# Substitutions in a minibinder against a UPF0236 family protein

The target was a UPF0236 family transposase-like protein from Sporolactobacillus putidus.

Target sequence: MEAWTPVQMSHTTVMHCVRAVGEAQEKQDQDLVTQSANGELEGQRQPPFLFAEADGTFVRGLRKHQQIEVKHFILYEGWVQNGKRRRLKAPYAVMTSRGLDTFWAQAQAAVEQRYRFTQTQVVANSDGGPGYGESYFKDVFCGTKKPVRVQL

Starting binder sequence: MLSKKEKRKLIDSLKDKLKELKKKKKKGTFTEEDLDLFIQIPVKIIILLQEEDDDGIVEFVFFFSFLFNN

Co-folded model of the target and the binder:
Amino acid sequence: MEAWTPVQMSHTTVMHCVRAVGEAQEKQDQDLVTQSANGELEGQRQPPFLFAEADGTFVRGLRKHQQIEVKHFILYEGWVQNGKRRRLKAPYAVMTSRGLDTFWAQAQAAVEQRYRFTQTQVVANSDGGPGYGESYFKDVFCGTKKPVRVQL
Amino acid sequence: MLSKKEKRKLIDSLKDKLKELKKKKKKGTFTEEDLDLFIQIPVKIIILLQEEDDDGIVEFVFFFSFLFNN
């Protein structure tokens, strides 16, 4: 029997959950970025491959010509066979509506928190748009001794 | 702390809220509070999905991109 009996959550409950998660997320994100900048993050996993993707989705705001970009960074170790289906191996994502520098700092921290990637072959996919070019991926993964392969 | 089942139900409720907010955006009844939720809910869904070690992350990014571009 499921613990949730209502068909849907009330508006007030949704608002409370979003606010509570948002406050904790901002503090945690800032702490991780600071630890990354100080070289304090040390991941446990050492995969032979890491795959990374980054892109943005624009949302029109209420004011004329207002656009807000929600950025995402996706990280995974490859694919595994799950019956007849393939699933991403160890997927992880960073998503934010903050600025570009904050986004890539959070992405770098996420990678460093999870991985010790000195010997890892990195393959990155980019749409090539402003803010998602090759240099950003190479900066995030500069700790690997192998060439960072960026595909457009 | 929420169970995996409780987290999944919360994620589904948040997706439903996004669809509701999209309808408000099309109708022109969208407020500043609605906009803030529309931006922040996808971010919270990603956080919840990562705690489950679920490959639904990529599926959600496609859903989010589709919803926001239409």

All structures and effects on binding described here were computed, not measured in a laboratory.

## Step 1: Asp36→Val

The binder's Asp36, in helix 2, had no steady contact with the target. Changing it to valine was predicted to be harmful, so the starting design remained the reference. The variant could not be placed confidently on the target. No lost contact explains this, though the aspartate may have supported the binder's own fold.

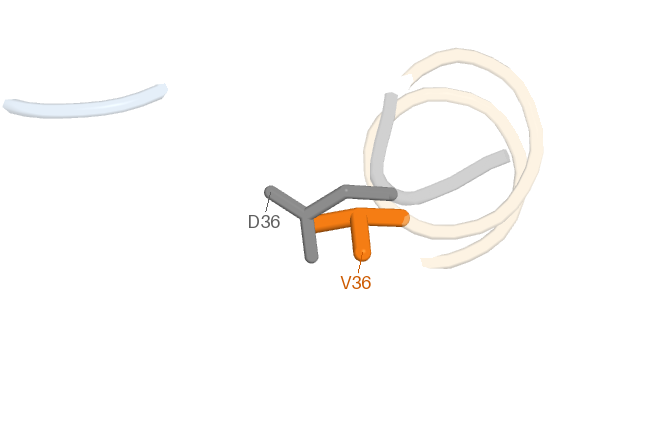
Asp36→Val laid onto the earlier pose, with the old side chain gray and the new one orange; target residues, blue in the close-ups, are too distant to appear here. Only one of the repeated predictions is pictured each time, with dashes for its possible hydrogen bonds; the discussion ignores those that don't recur across predictions.

## Step 2: Glu6→Lys and Leu10→Ala

In binder helix 1, Glu6 had no lasting target partner, while Leu10 rested against the target's Met9. Together the substitutions were expected to hurt, and neither was kept. No reliable binding mode emerged. Shortening the leucine may have removed useful hydrophobic contact, but the charge reversal could also have been responsible.

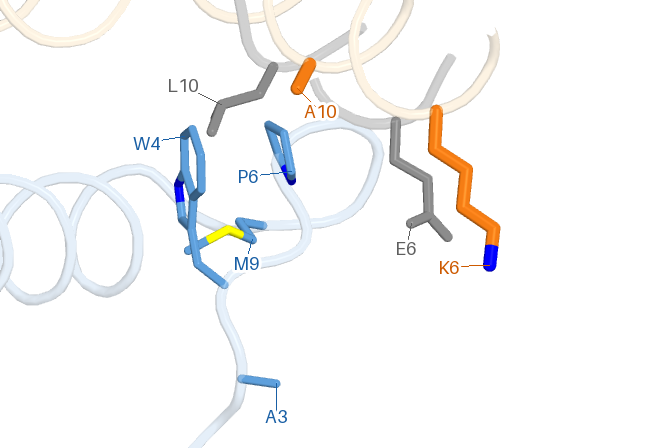
Glu6→Lys and Leu10→Ala with target Ala3, Trp4, Pro6 and Met9.

## Step 3: Lys44→Val

Lys44, in binder helix 2, lay against Val21 and Gly22 of a target helix. Valine here was expected to help, and this design became the reference. Val44 packed against target Val18 and Val21, and the binder's Gln40 also reached Val18. A compact hydrocarbon side chain probably suited this greasy patch better than a long, charged one.

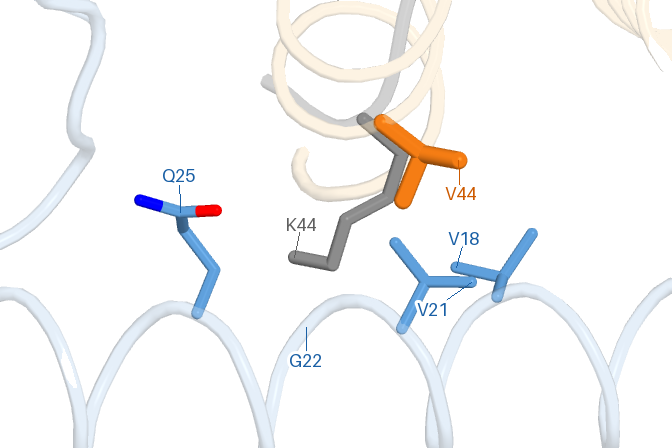
Lys44→Val with target Val18, Val21, Gly22 and Gln25.

## Step 4: Glu32→His and Gln50→Phe

Binder Glu32 touched target Leu62 and formed a salt bridge with Arg63. At the other end of helix 2, Gln50 lay against target Tyr92 and Ala93 and hydrogen-bonded to the Ala93 backbone. The pair was predicted to be very harmful and was dropped. The complex had no dependable pose. Phenylalanine cannot make that side-chain hydrogen bond and histidine lacks the negative charge, but the two effects could not be separated.

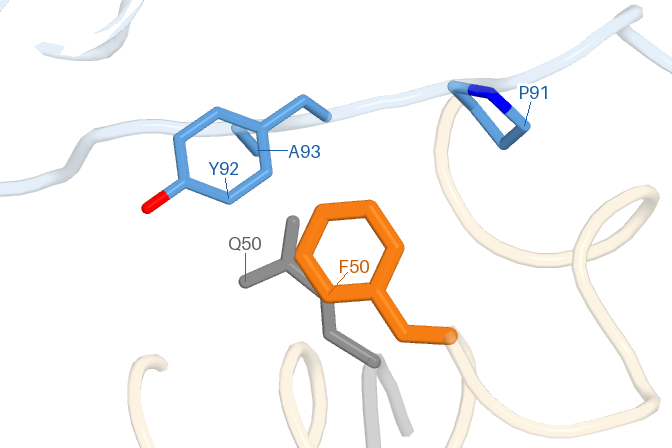
Gln50→Phe with target Pro91, Tyr92 and Ala93.

## Step 5: Pro42→Phe

Pro42, in the middle of binder helix 2, only grazed the target's Met95. Phenylalanine was expected to hurt badly, leaving the reference unchanged. The binder no longer docked with any confidence. So slight a contact hardly accounts for that; the proline may instead have shaped the helix.

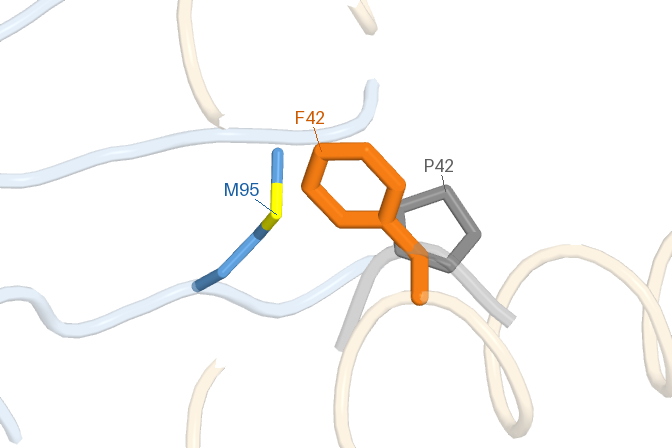
Pro42→Phe with target Met95.

## Step 6: Pro42→Val

The same proline, at the edge of target Met95, was changed to valine. This was also predicted to be very harmful and was discarded. Again the pose was uncertain. Since a small and a large replacement fared alike, bulk alone was an unlikely cause. Proline often bends a helix, and such a bend may have positioned the neighboring side chains.

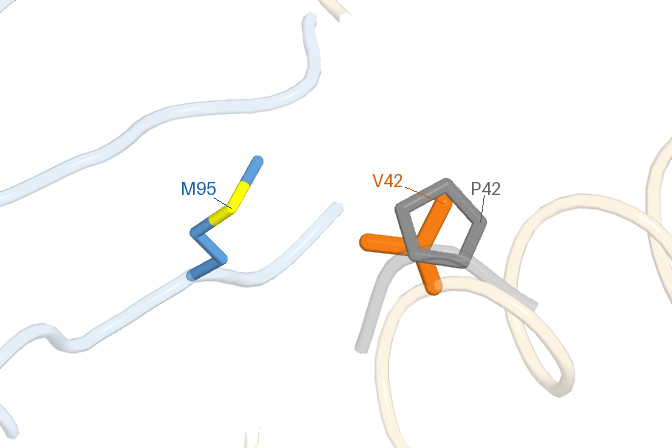
Pro42→Val with target Met95.

## Step 7: Phe38→His

The binder's Phe38 packed against Val59 on a target strand. Histidine in its place was expected to hurt, so phenylalanine stayed. His38 scarcely reached Val59, and binder Val58 lost its contact with target Ile74. The smaller, more polar ring probably covered the valine less well.

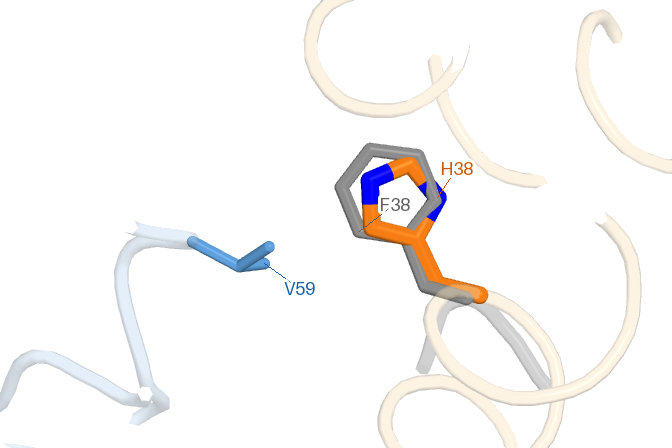
Phe38→His with target Val59.

## Step 8: Leu35→Arg

Leu35, in binder helix 2, sat against target Gly61 and Ile68. The change to arginine was predicted to be harmful and was not retained. Arg35 only brushed Gly61, Gln66 and Ile68, although binder Pro42 settled against target Met95. A flexible, charged chain likely fitted less snugly than leucine, and the nearby target Arg60 and Arg63 may have disfavored more positive charge.

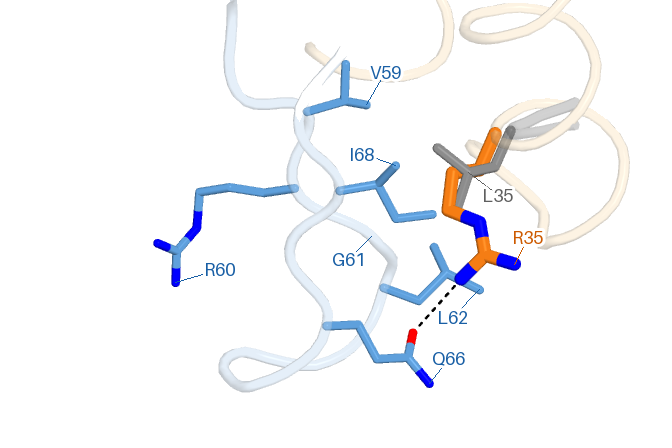
Leu35→Arg with target Val59, Arg60, Gly61, Leu62, Gln66 and Ile68.

## Step 9: Leu37→Arg

Binder Leu37 covered Met15 and Val18 on the target helix. Arginine was expected to hurt severely, and the reference stood. No convincing placement was found for the variant. A plausible reason is that it put a charge against a hydrophobic surface, where shedding water is costly.

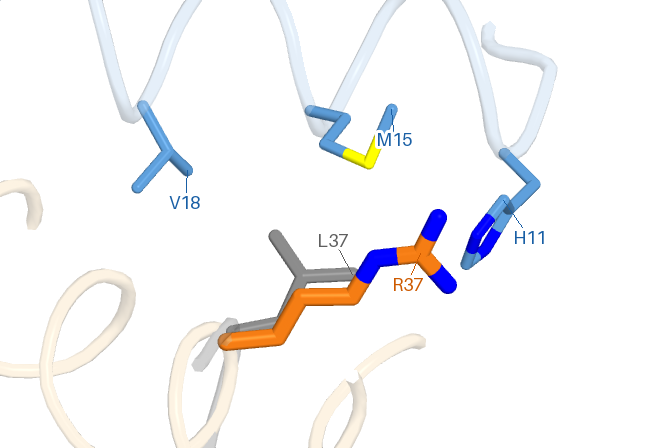
Leu37→Arg laid onto the earlier pose, with target His11, Met15 and Val18.

## Step 10: Glu32→Gln and Phe62→Asp

Binder Glu32 touched target Leu62 and paired with Arg63, while Phe62, in binder helix 3, just skimmed target Glu53. The combination was predicted to be harmless but no improvement, and it was not adopted. Gln32 kept the Leu62 contact without the salt bridge, Asp62 found no steady partner, and binder Val58 slipped off target Ile74. Neither the salt bridge nor the aromatic ring seemed essential, unless opposing effects canceled.

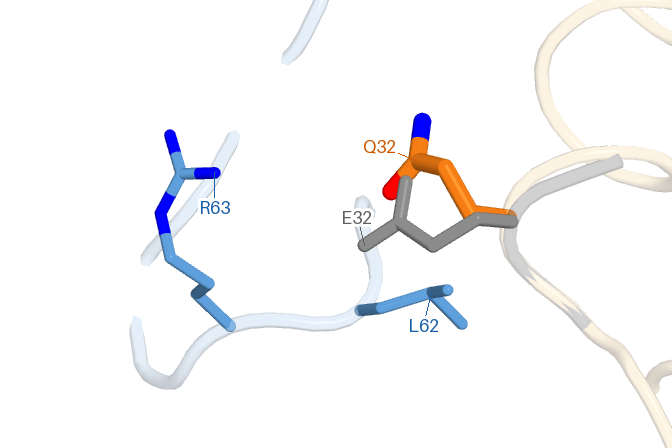
Glu32→Gln with target Leu62 and Arg63.

## Step 11: Gln40→Val and Val43→Tyr

In the reference, binder Gln40 leaned on target Val18, and Val43 on target Met95. These substitutions together were expected to hurt and were set aside. Val40 still touched Val18, while Tyr43 packed against Met95 and Thr96 and hydrogen-bonded to the Met95 backbone. Binder Pro42 and Ile57 also gained contact with target Met95 and Ala93, respectively. These additions do not explain the result, and neither substitution can be blamed alone.

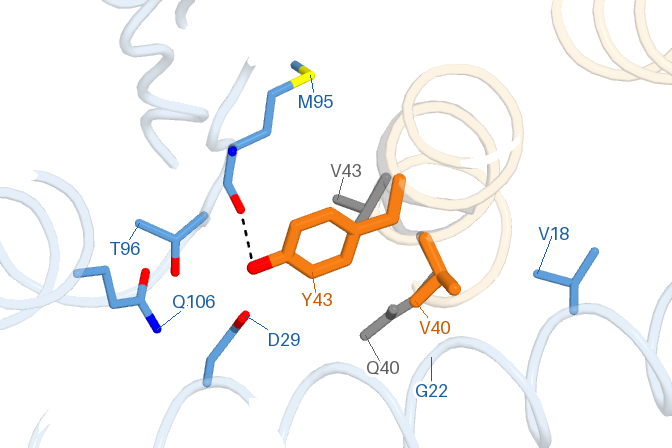
Gln40→Val and Val43→Tyr with target Val18, Gly22, Asp29, Met95, Thr96 and Gln106.

## Step 12: Ser65→Tyr

Ser65, in binder helix 3, hydrogen-bonded to target Thr57. Tyrosine was expected to make little difference, so the reference was retained. The ring packed against Thr57 instead. Binder Phe68 gained contact with target Phe58, while binder Leu37 lost target Val18. The site apparently had room for a large residue, with gains and losses roughly balancing.

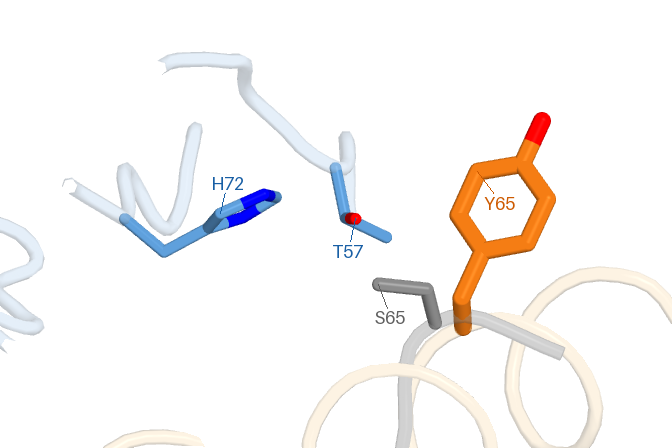
Ser65→Tyr with target Thr57 and His72.

## Step 13: Val61→Ile

The binder's Val61, in helix 3, lay on His72 and Ile74 of a target strand. Isoleucine was predicted to be helpful, and it joined Val44 in the new reference. Ile61 kept the same partners, and its extra carbon may have filled the space more fully. That is tentative, because binder Glu33, Gln40 and Val58 lost contact with target Met15, Val18 and Ile74, respectively.

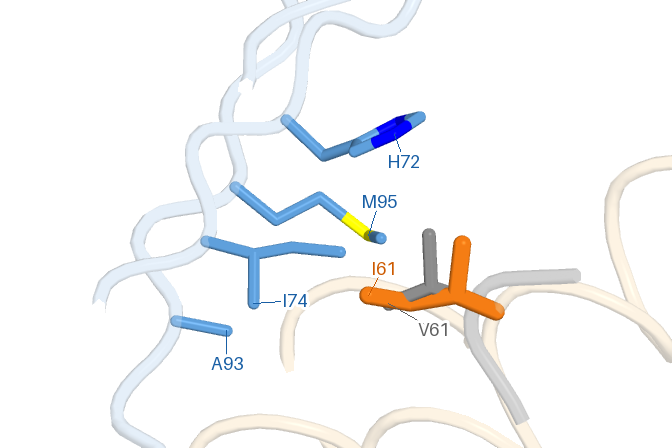
Val61→Ile with target His72, Ile74, Ala93 and Met95.

## Step 14: Asp55→Glu

Binder Asp55, in helix 3, lay against target Arg87 and formed a salt bridge with it. Lengthening it to glutamate was predicted to be harmless, with no benefit to carry forward. Glu55 still touched Arg87 but lost the bridge, while binder Ile39 picked up target Val70. The exact geometry of this charge pair seemed to matter little.

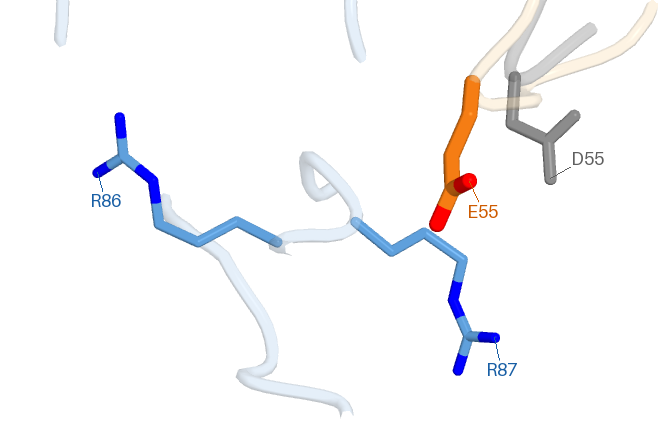
Binder Asp55→Glu with target Arg86 and Arg87.

## Step 15: Glu32→Met

In this reference, binder Glu32 rested on target Leu62 without a steady salt bridge. Methionine was expected to hurt greatly, and glutamate stayed. Met32 also touched Leu62, and binder Glu33 regained target Met15, so the contacts offer no explanation. Since glutamine had been tolerated in step 10, albeit alongside another change, polarity may have mattered more here than charge.

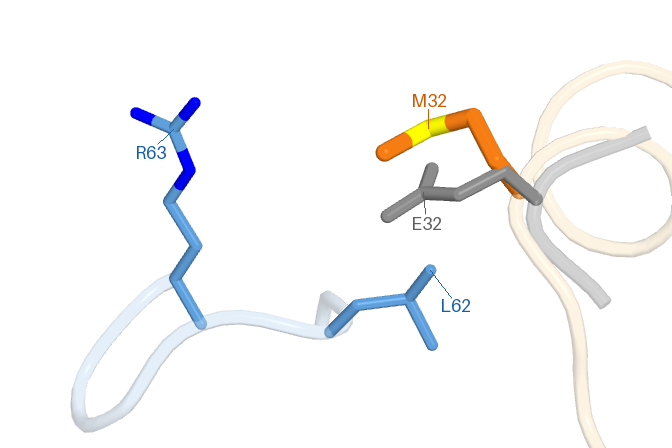
Glu32→Met with target Leu62 and Arg63.

## Step 16: Asp16→Lys and Asp34→Thr

Neither Asp16, in binder helix 1, nor Asp34, in helix 2, made steady contact with the target. Replacing both was predicted to be very harmful, and the pair was rejected. The variant lacked a trustworthy pose. No direct contact accounts for this, but losing acidic residues might have unsettled the lysine-rich binder or weakened its attraction to the target's arginines.

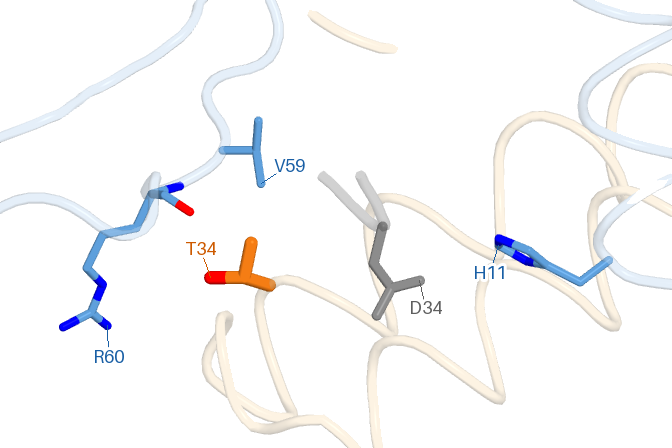
Asp34→Thr laid onto the earlier pose, with target His11, Val59 and Arg60.

## Step 17: Leu35→Lys

Binder Leu35, still nestled against target Gly61 and Ile68, was changed to lysine. The substitution was expected to hurt, so leucine remained. Lys35 left both partners and only skimmed target Gln66. Binder Phe38 gained target Ile68 and Val70, and Pro42 gained Met95, but binder Asp55 lost its salt bridge to Arg87. As with arginine, a long, positive side chain seemed a poor replacement for leucine's packing.

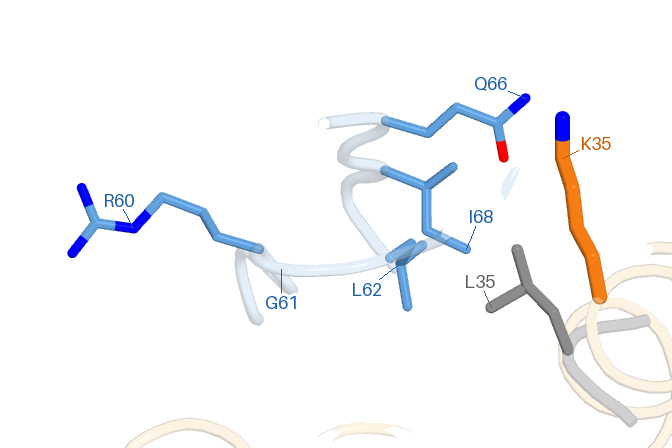
Leu35→Lys with target Arg60, Gly61, Leu62, Gln66 and Ile68.

## Step 18: Ile57→Val and Ser65→Arg

In binder helix 3, Ile57 made only glancing contact with target Pro91 and Ala93, and Ser65 hydrogen-bonded to target Thr57. The pair was expected to help, and both entered the reference. Arg65 formed a salt bridge with the target's Asp55 and lay against His72. Binder Val57 and Val58 both packed on target Pro91, while binder Glu33 hydrogen-bonded to target His11 and touched Met15. The new charge pair and closer seating at Pro91 were both plausible contributors, but neither substitution was tested alone.

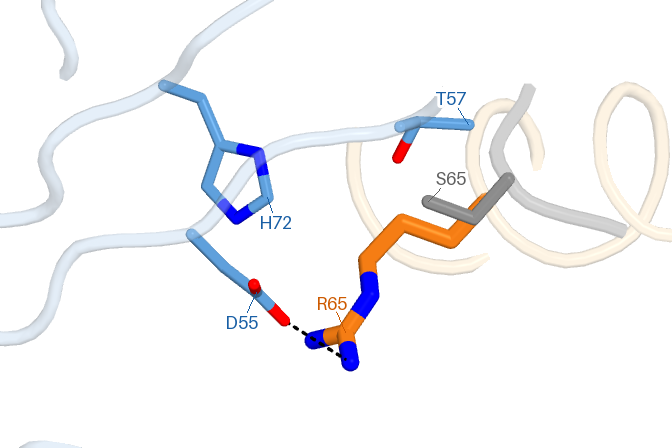
Ser65→Arg with target Asp55, Thr57 and His72.

## Step 19: Val43→Ile

Val43, in binder helix 2, packed against target Met95. Isoleucine was predicted to be harmless, though no better, and valine was kept. Ile43 reached target Thr96 as well as Met95, and binder Arg65 gained a hydrogen bond to target His72. Valine may already have covered the useful hydrophobic surface.

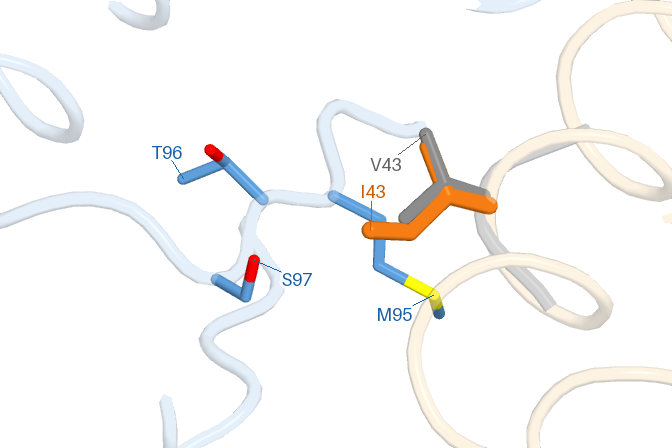
Val43→Ile with target Met95, Thr96 and Ser97.

## What this target wants from a binder

The best design was the reference from step 18, carrying Lys44→Val, Ile57→Val, Val61→Ile and Ser65→Arg. It was predicted to bind far better than the starting design, with a confidently modelled interface.

Final binder sequence: MLSKKEKRKLIDSLKDKLKELKKKKKKGTFTEEDLDLFIQIPVVIIILLQEEDDDGVVEFIFFFRFLFNN

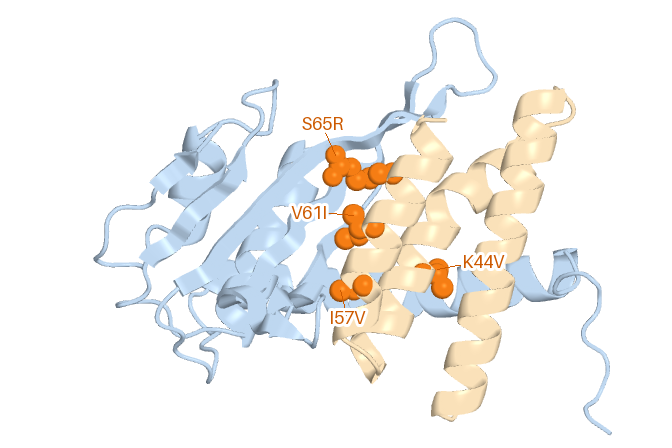
The final complex, with the target pale blue, the binder pale orange and the side chains that differ from the start as orange spheres.

The predictions favored a mostly hydrophobic face on binder helix 2. Leu37 and a compact Val44 covered the target helix at Met15, Val18 and Val21. Leu35 suited target Gly61 and Ile68, Phe38 suited Val59, and either valine or isoleucine at binder position 43 suited Met95.

On binder helix 3, they favored isoleucine at position 61, against target His72 and Ile74. They also favored Val57 and Arg65 as a pair, beside target Pro91 and Asp55, respectively. Binder Ile46, Phe64 and Phe68 packed on the target's strands, and Gln50 hydrogen-bonded to the backbone of target Ala93, but none of these was varied on its own.

The predictions argued against positive charges at binder positions 35, 37 and 44, histidine at 38, and methionine in place of the polar residue at 32. They also favored keeping Pro42, Asp36 and the Asp16 and Asp34 pair, although these made little or no contact with the target. Extra contacts alone were no guarantee of better predicted binding.